# Fitting a Nanobody to a Helical Surface of Mixed Chemistry

How does a binder cover a surface where hydrocarbon lies beside charge? Burying nonpolar side chains is generally favorable, but burying polar groups strips away water that new partners must replace. Our target, a bacterial dinitrogenase iron-molybdenum cofactor biosynthesis protein, poses this problem on a patch of helices and loops.

Target sequence: MKVIVTSEGKNLDSKVDQRFGRAKYFMLVDTDTMEYQVIDNEAVSQGGGAGVKAAQITIDSGAKVLLTGNVGPNAYEVLKSGGMDIIVGVNGTIREAIQKFKSGELKSEGGPNVASHHGLQ

Starting nanobody (VHH): QVQLQESGGGLVQPGGSLRLSCAASGSTSNIYIMGWYRQVPGKERELVATIHKRGIEYFADSARGRFTISRGNAKNTVYLQMNNLKPEDTAVYYCWSLELGPEPTKTWGQGTQVTVSS

The predicted pose of the binder on its target:
């Protein structure tokens, strides 16, 4: 499965970037192999609309799940419209975030119908 | 600049169906996602359904299984087929588009009223 994580750096021991729209990088990780691709966030240099542009970048990556710290309402709407499953409030390293996701810790209530993590922001 | 025109709203009985249409005109070549939001008075607009230019579809939980979204042959028209309508589906439905460009731009239609009366 392809997961995208906002990252402060270019490796799995980097910290999750708490900002979605202005994250330094997106890490596209295959959770089965742990191979990853670093995507520069071109939106970080935008004057306005960074969240919407970042959402476009992450949707186009082919990821099905986003792990990040915070997502604004406009970016959230665009991400959902692109079919992205959004997990917010994620911290620690990229490796730790992926491990928690794979173990079900970040989605302990279950699938898409669990409301406890939806509607954030 | 993109302009969006909705049509197909109206009054319908519970359990009935409506088909909403959204025609995009103007500079439409950069449209990335089109779709539908709805708004009940006093509440924020909520996403209903979208279709990505590559055909990826999204449905809110309230719409999943009851609504379908499709493009017309010209790619500039999007349809929302709403089946098994319920009173809680009553809202103003807005067509929405996201354009790609140097800066991403959202465009909204003027809205069409859908009323499901008991």

Every structure and binding outcome here comes from computational prediction, not experiment. Numbering runs sequentially along each chain and follows no antibody scheme. Each design makes swaps in the parent, the best binder so far, whose binding loops are CDR1, CDR2 and CDR3.

## 1. Y32H and P102V

The bottom line on Y32H with P102V is poorer predicted binding. In the parent, CDR1's Tyr32 lies against target Gln56 and hydrogen-bonds to its backbone and to target Asp60, while CDR3's Pro102 has no lasting contact. The variant cannot be placed reliably. Histidine may be too short to replace tyrosine, though either swap could be responsible. The starting design remains the parent.

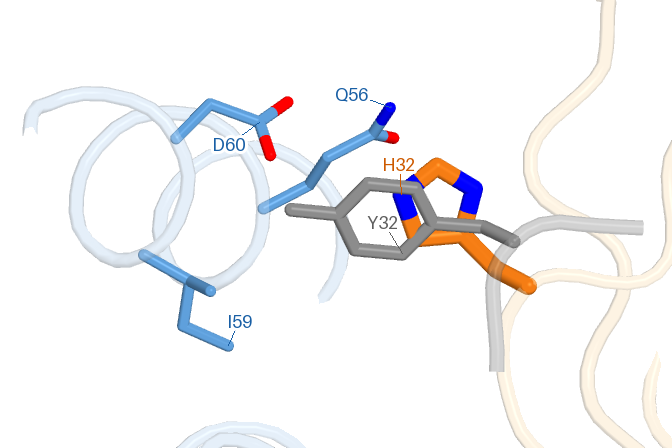
Y32H beside target Gln56, Ile59 and Asp60, with the old side chain gray, the new one orange and target residues blue. Each close-up shows one of several predicted models, with close polar atoms joined by dashes; the text follows the consensus of the predictions, so the two can differ.

## 2. I56S and K106T

Under I56S and K106T, the interface is predicted to weaken. The parent's Ile56, in CDR2, only grazes target Gly82, but its Lys106, in CDR3, forms a salt bridge with target Glu77. The new binding geometry is uncertain. Threonine has neither lysine's charge nor its reach, which plausibly explains the decline. Neither swap is kept.

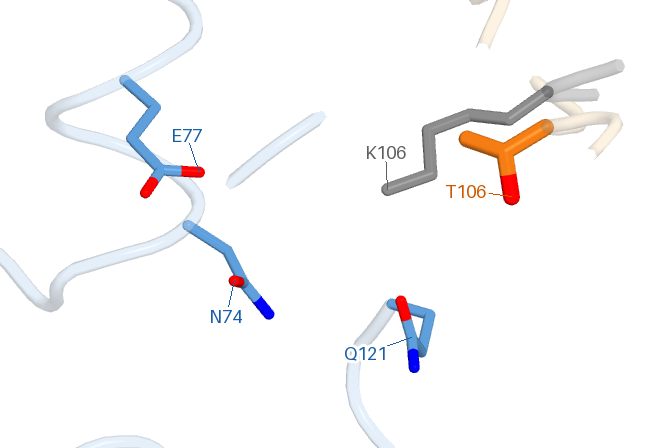
K106T with target Asn74, Glu77 and Gln121.

## 3. Y32E and Y58Q

For the Y32E and Y58Q variant, predicted affinity falls relative to the parent. The binder gives up the rings of Tyr32, which meets target Gln56 and Asp60, and CDR2's Tyr58, which covers target Gly83. No dependable complex emerges, but glutamate near Asp60 would bring like charges together, a likely penalty. The parent stands.

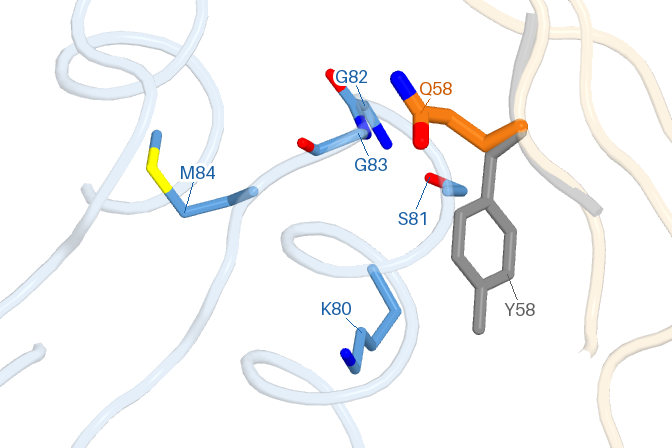
Y58Q, with the variant laid onto the parent's pose, near target Ser81, Gly82 and Gly83.

## 4. P102D and E103R

The verdict on P102D with E103R is essentially unchanged predicted binding. Neither CDR3 position holds a steady contact with the target, before or after. Even a charge reversal passes quietly, suggesting that these side chains mostly face water. The swaps are not carried forward.

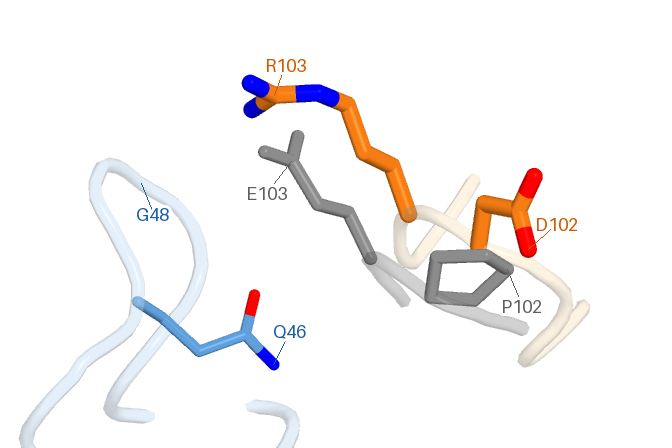
E103R and P102D with target Gln46 and Gly48.

## 5. T50H and L100R

With T50H and L100R, the modelled interface becomes weaker. The parent's Thr50, in CDR2, rests on target Ser81 and hydrogen-bonds to its backbone, while CDR3's Leu100 leans on target Gln56. The variant's placement is unresolved. A bulky imidazole may not fit where a small hydroxyl does, and arginine introduces a charge that is costly to bury. Both are dropped.

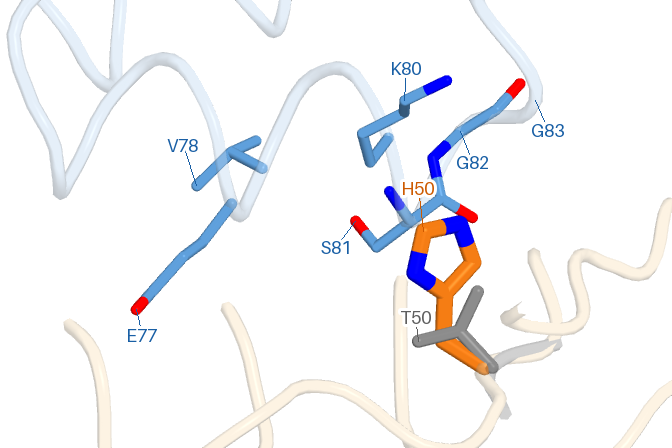
T50H, with the variant superposed on the parent's pose, near target Lys80, Ser81 and Gly82.

## 6. L98Y and L100H

For L98Y with L100H, computed affinity drops below the parent's. In CDR3, Leu98 sits against target Val78 and Leu100 against target Gln56. Their replacements yield no trustworthy arrangement. Flat rings bearing polar atoms may suit this surface less well than branched hydrocarbon, and both leucines stay.

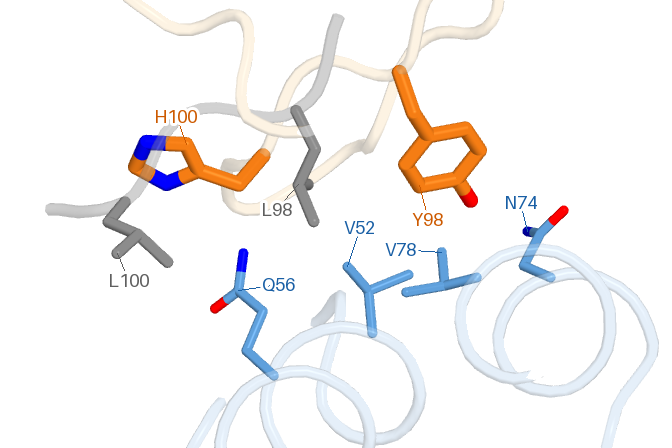
L98Y and L100H among target Val52, Gln56, Asn74 and Val78.

## 7. Y32W and L100Q

The net result of Y32W with L100Q is poorer predicted binding. Both original side chains touch target Gln56, and where the new ones settle is unclear. Tryptophan is aromatic but lacks the hydroxyl that tyrosine can offer target Asp60, while glutamine makes a nonpolar contact residue polar. Either could hurt, and the parent is retained.

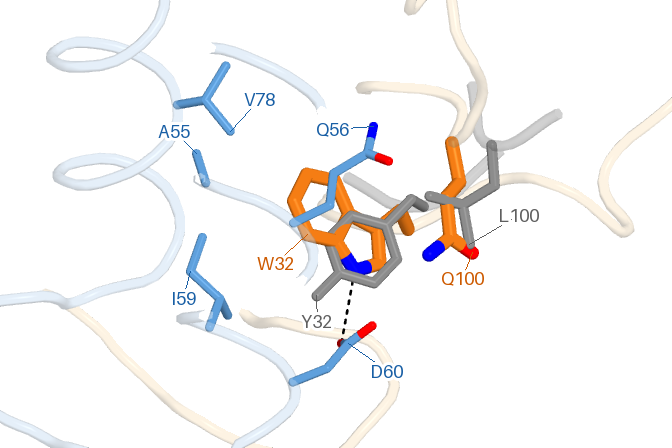
Y32W and L100Q with target Gln56, Ile59, Asp60 and Val78.

## 8. I33F and Y58D

Under I33F and Y58D, we expect a weaker interface. The parent sets CDR1's Ile33 against target Ser81 and Tyr58 against target Gly83. With no convincing fit for the variant, we can only infer that phenylalanine crowds its neighbors or that aspartate poorly replaces a ring lying over backbone. Neither swap survives.

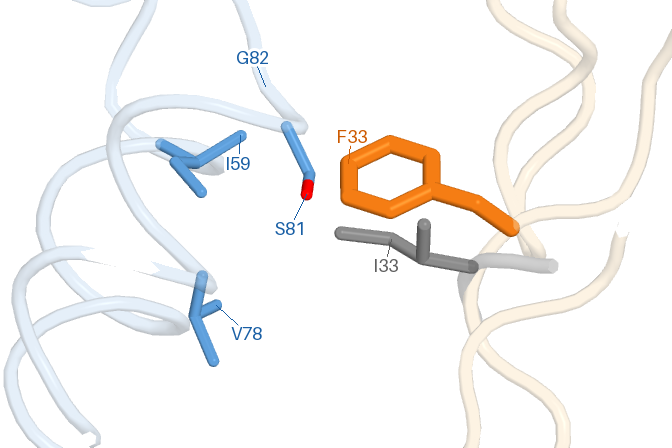
I33F near target Ile59, Val78, Ser81 and Gly82.

## 9. R54K and Y58H

For the R54K and Y58H variant, predicted affinity rises. In CDR2, Arg54 scarcely reaches target Asp60, whereas Lys54 lies against it and forms a salt bridge. Binder His58 preserves the contact with target Gly83 using a smaller ring.

The new ion pair is an attractive explanation, since side chains of equal charge can differ in how well they meet a partner, but the swaps are not tested separately. This design becomes the parent.

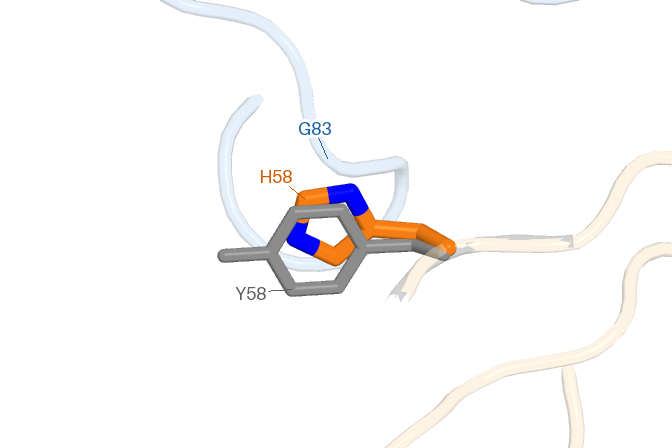
Y58H at target Gly83, with the old binder laid onto the new pose.

## 10. I33F and L100Y

The bottom line on I33F with L100Y is much poorer predicted binding. In the new parent, Ile33 still meets target Ser81, and Leu100 nestles among target Val52, Gln56 and Val78. The variant finds no clear seat, perhaps because aromatic rings overfill spaces suited to aliphatic side chains. Both swaps are discarded.

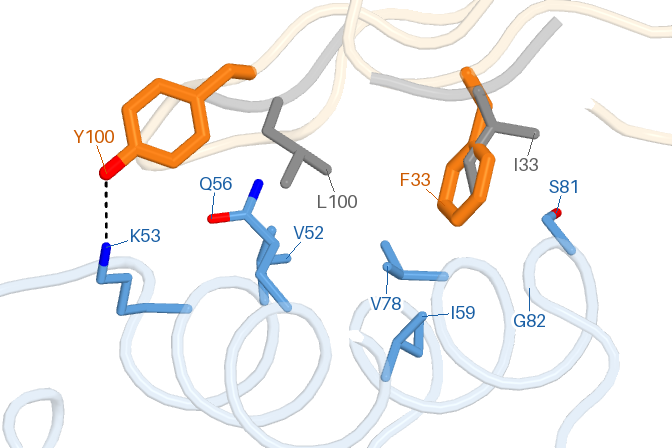
I33F and L100Y with target Val52, Gln56, Val78 and Ser81.

## 11. L100F and P104K

With L100F and P104K, the interface is predicted to become far weaker. The parent's Leu100 and Pro104, both in CDR3, share target Val52 and Val78, and Pro104 also touches target Asn74. The new contacts cannot be assigned with confidence. Phenylalanine is hydrophobic but may be too broad, and lysine would bring charge to the valines. The parent stays.

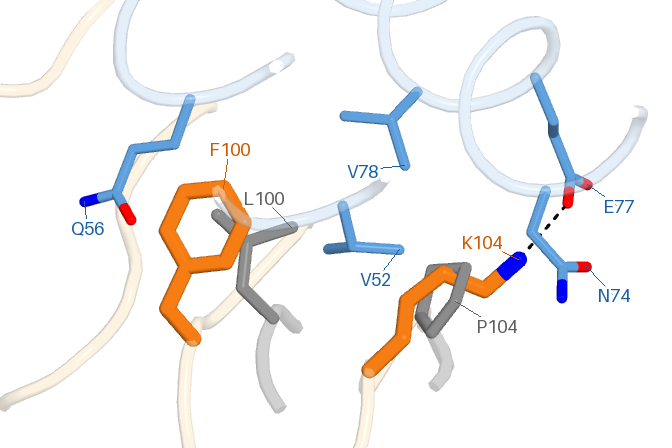
P104K and L100F around target Val52, Asn74, Glu77 and Val78.

## 12. Y32K and P104N

For Y32K with P104N, computed affinity falls sharply. The parent's Tyr32 combines its hydrogen bonds with packing across target Gln56, Ile59 and Asp60, while Pro104 covers the target valines. No reliable geometry results. Lysine could in principle pair with Asp60, but probably cannot replace the ring's packing, and asparagine is an unlikely partner for valine. Neither is adopted.

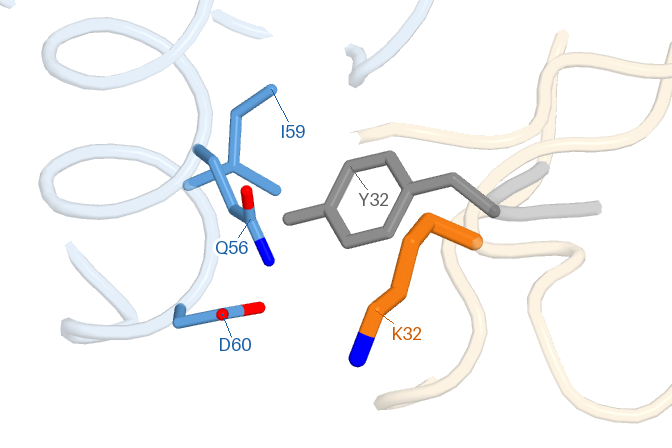
Y32K with target Gln56, Ile59 and Asp60.

## 13. H52T and E57T

The verdict on H52T with E57T is greatly improved predicted binding. In CDR2, His52 presses on target Ile59, whereas Thr52 only brushes Ile59 and Asp60. Binder Glu57 hardly meets target Lys64, but Thr57 makes a backbone hydrogen bond with it. Farther away, binder Glu103 gains contact with target Asn74.

Smaller side chains may let the loop settle into better backbone geometry, although we cannot divide the credit. Notice that glutamate near lysine does not guarantee a salt bridge. Both swaps enter the parent.

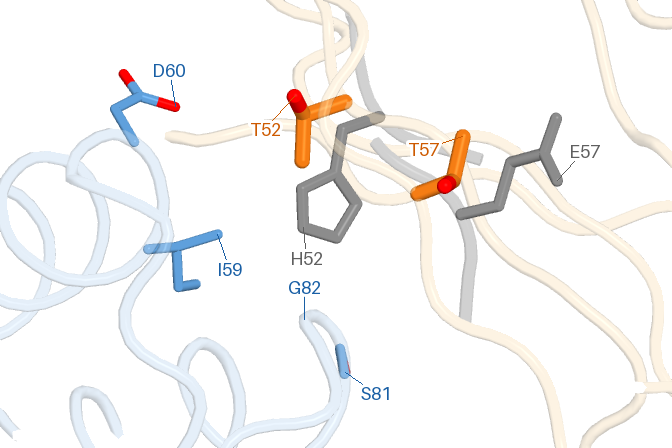
H52T and E57T with target Ile59, Asp60, Ser81 and Gly82.

## 14. I56P and G101D

Under I56P and G101D, the modelled interface weakens. Binder Ile56 skims target Ile59, Asp60 and Lys64, while Pro56 rests on Asp60. In CDR3, Gly101 lightly touches target Val52, and Asp101 has no steady partner.

Binder Thr52 gains a hydrogen bond to target Asp60, but binder Tyr32, Glu103 and Pro104 lose their packing against target Ile59, Asn74 and Glu77, respectively. Adding proline and removing glycine both restrict the backbone, which may explain such widespread changes. The parent is kept.

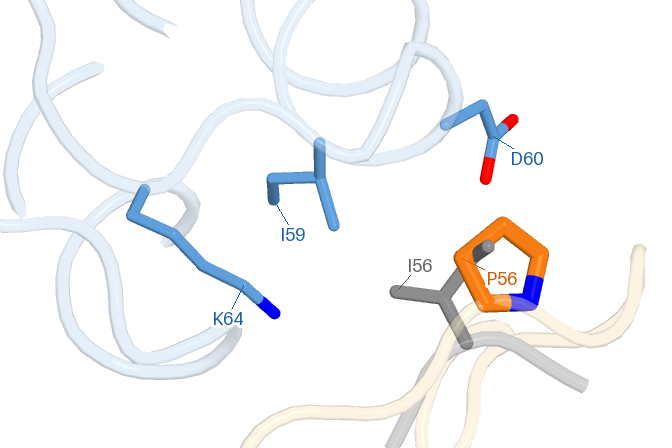
I56P beside target Ile59, Asp60 and Lys64.

## 15. K53T and P104L

For the K53T and P104L variant, predicted affinity climbs above the parent's. Position 53, in CDR2, has no persistent target contact with either side chain. Binder Pro104 touches target Asn74, Glu77 and Val78, and Leu104 keeps these while reaching Val52, although binder Glu103 loses its contact with Asn74. Fuller coverage of the valines is the likelier cause, but an indirect effect of Thr53 remains possible. Both swaps are carried forward.

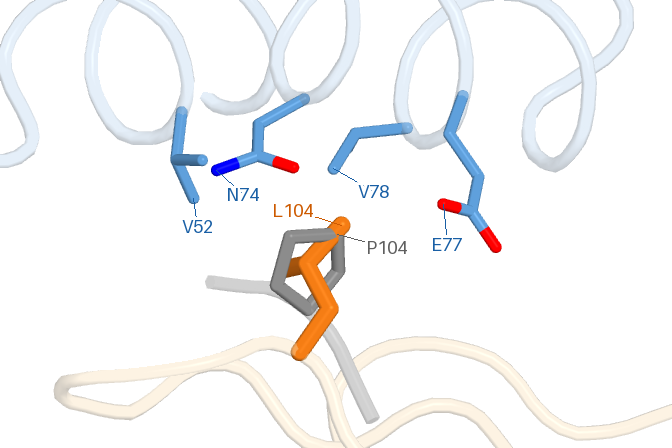
P104L among target Val52, Asn74, Glu77 and Val78.

## 16. L100V and L104I

The net result of L100V with L104I is about the same predicted binding. Binder Val100 retains target Val52 but gives up Gln56 and Val78, while binder Ile104 retains target Asn74 and Val78 but gives up Val52 and Glu77. Binder Leu98 also leaves Val78, and binder Ile56 gains target Gly62.

The thinner contacts do not explain the level outcome, though keeping aliphatic character may matter more than exact shape. The parent keeps its leucines.

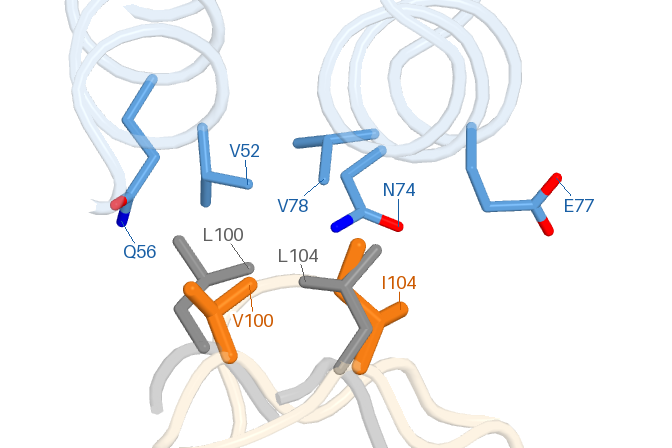
L104I and L100V with target Val52, Gln56, Asn74, Glu77 and Val78.

## 17. Y32F and I33S

With Y32F and I33S, we expect a far weaker interface. Binder Phe32 still touches target Ile59 and Val78 but loses tyrosine's hydrogen bonds and packing at Gln56 and Asp60. Binder Ser33 replaces isoleucine's packing against target Ser81 with a hydrogen bond. The nanobody shifts, its Lys54 gaining a salt bridge to Asp60 that the current parent lacks, and its Thr57 losing the bond to target Lys64.

Tyrosine's hydroxyl plausibly helps hold the binder in register, though lost bulk at position 33 may also count. Both swaps are rejected.

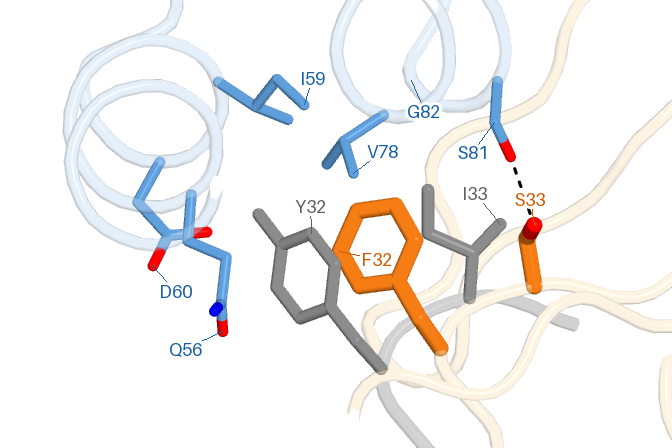
Y32F and I33S with target Gln56, Ile59, Asp60, Val78 and Ser81.

## 18. I33L and K106P

For I33L with K106P, computed affinity declines. Binder Leu33 keeps isoleucine's contact with target Ser81 and adds Gly82. Binder Lys106 lies along target Glu77 and forms a salt bridge with it, whereas Pro106 has no stable contact. Losing the ion pair is a reasonable explanation, consistent with the design containing K106T, though proline could also distort the loop. The parent is unchanged.

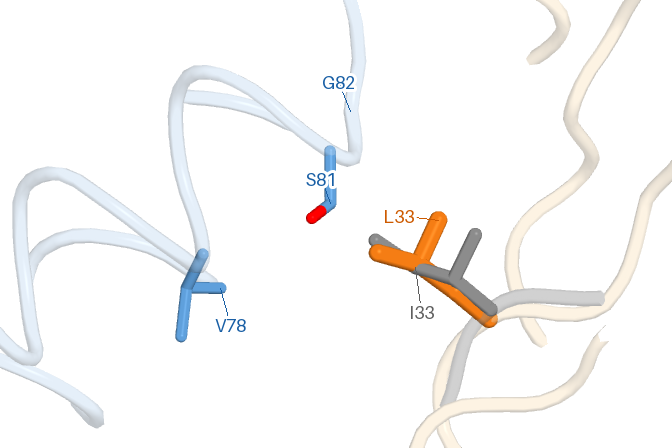
I33L near target Val78, Ser81 and Gly82.

## The best design and what this target wants

Design 15 is the best overall, with a confidently modelled interface and far better predicted binding than the start. It carries H52T, K53T, R54K, E57T and Y58H in CDR2, and P104L in CDR3.

Final sequence: QVQLQESGGGLVQPGGSLRLSCAASGSTSNIYIMGWYRQVPGKERELVATITTKGITHFADSARGRFTISRGNAKNTVYLQMNNLKPEDTAVYYCWSLELGPELTKTWGQGTQVTVSS

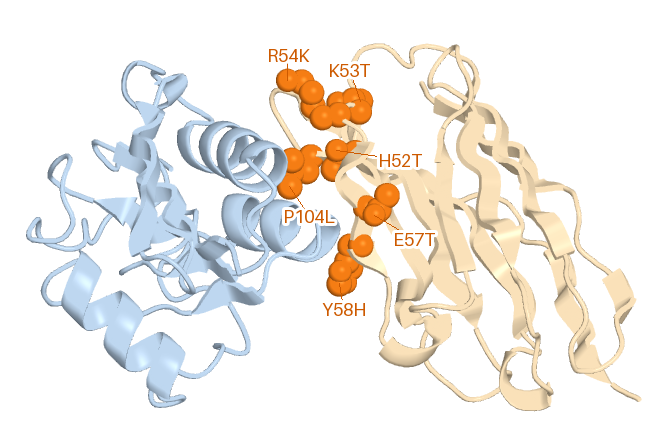
The whole final complex, with the target pale blue, the binder pale orange and side chains that differ from the start as orange spheres.

Because every swap comes paired with another, preferences at single positions are inferences. The predictions favor tyrosine at binder position 32, where it packs against target Ile59 and Val78 and hydrogen-bonds to Asp60 and the Gln56 backbone. Every design replacing it fares worse. They also favor aliphatic side chains at binder positions 98, 100 and 104, over target Val52 and Val78. Leucine serves throughout, and Val100 with Ile104 is tolerated.

Around this center, the favored binder surrounds target Ser81 with Ile33, Trp96 and the hydrogen-bonding Thr50, and lays the His58 ring over target Gly83. Its Lys106 pairs with target Glu77, and its Lys54 rests against target Asp60, without a salt bridge in the final model. Compact threonines at binder positions 52 and 57 accompany a backbone hydrogen bond to target Lys64.

The predictions disfavor designs that put aromatic or strongly polar side chains over the target valines, bring phenylalanine to binder position 33, stiffen the loops at positions 56 and 101 together, or leave target Glu77 without its positive partner.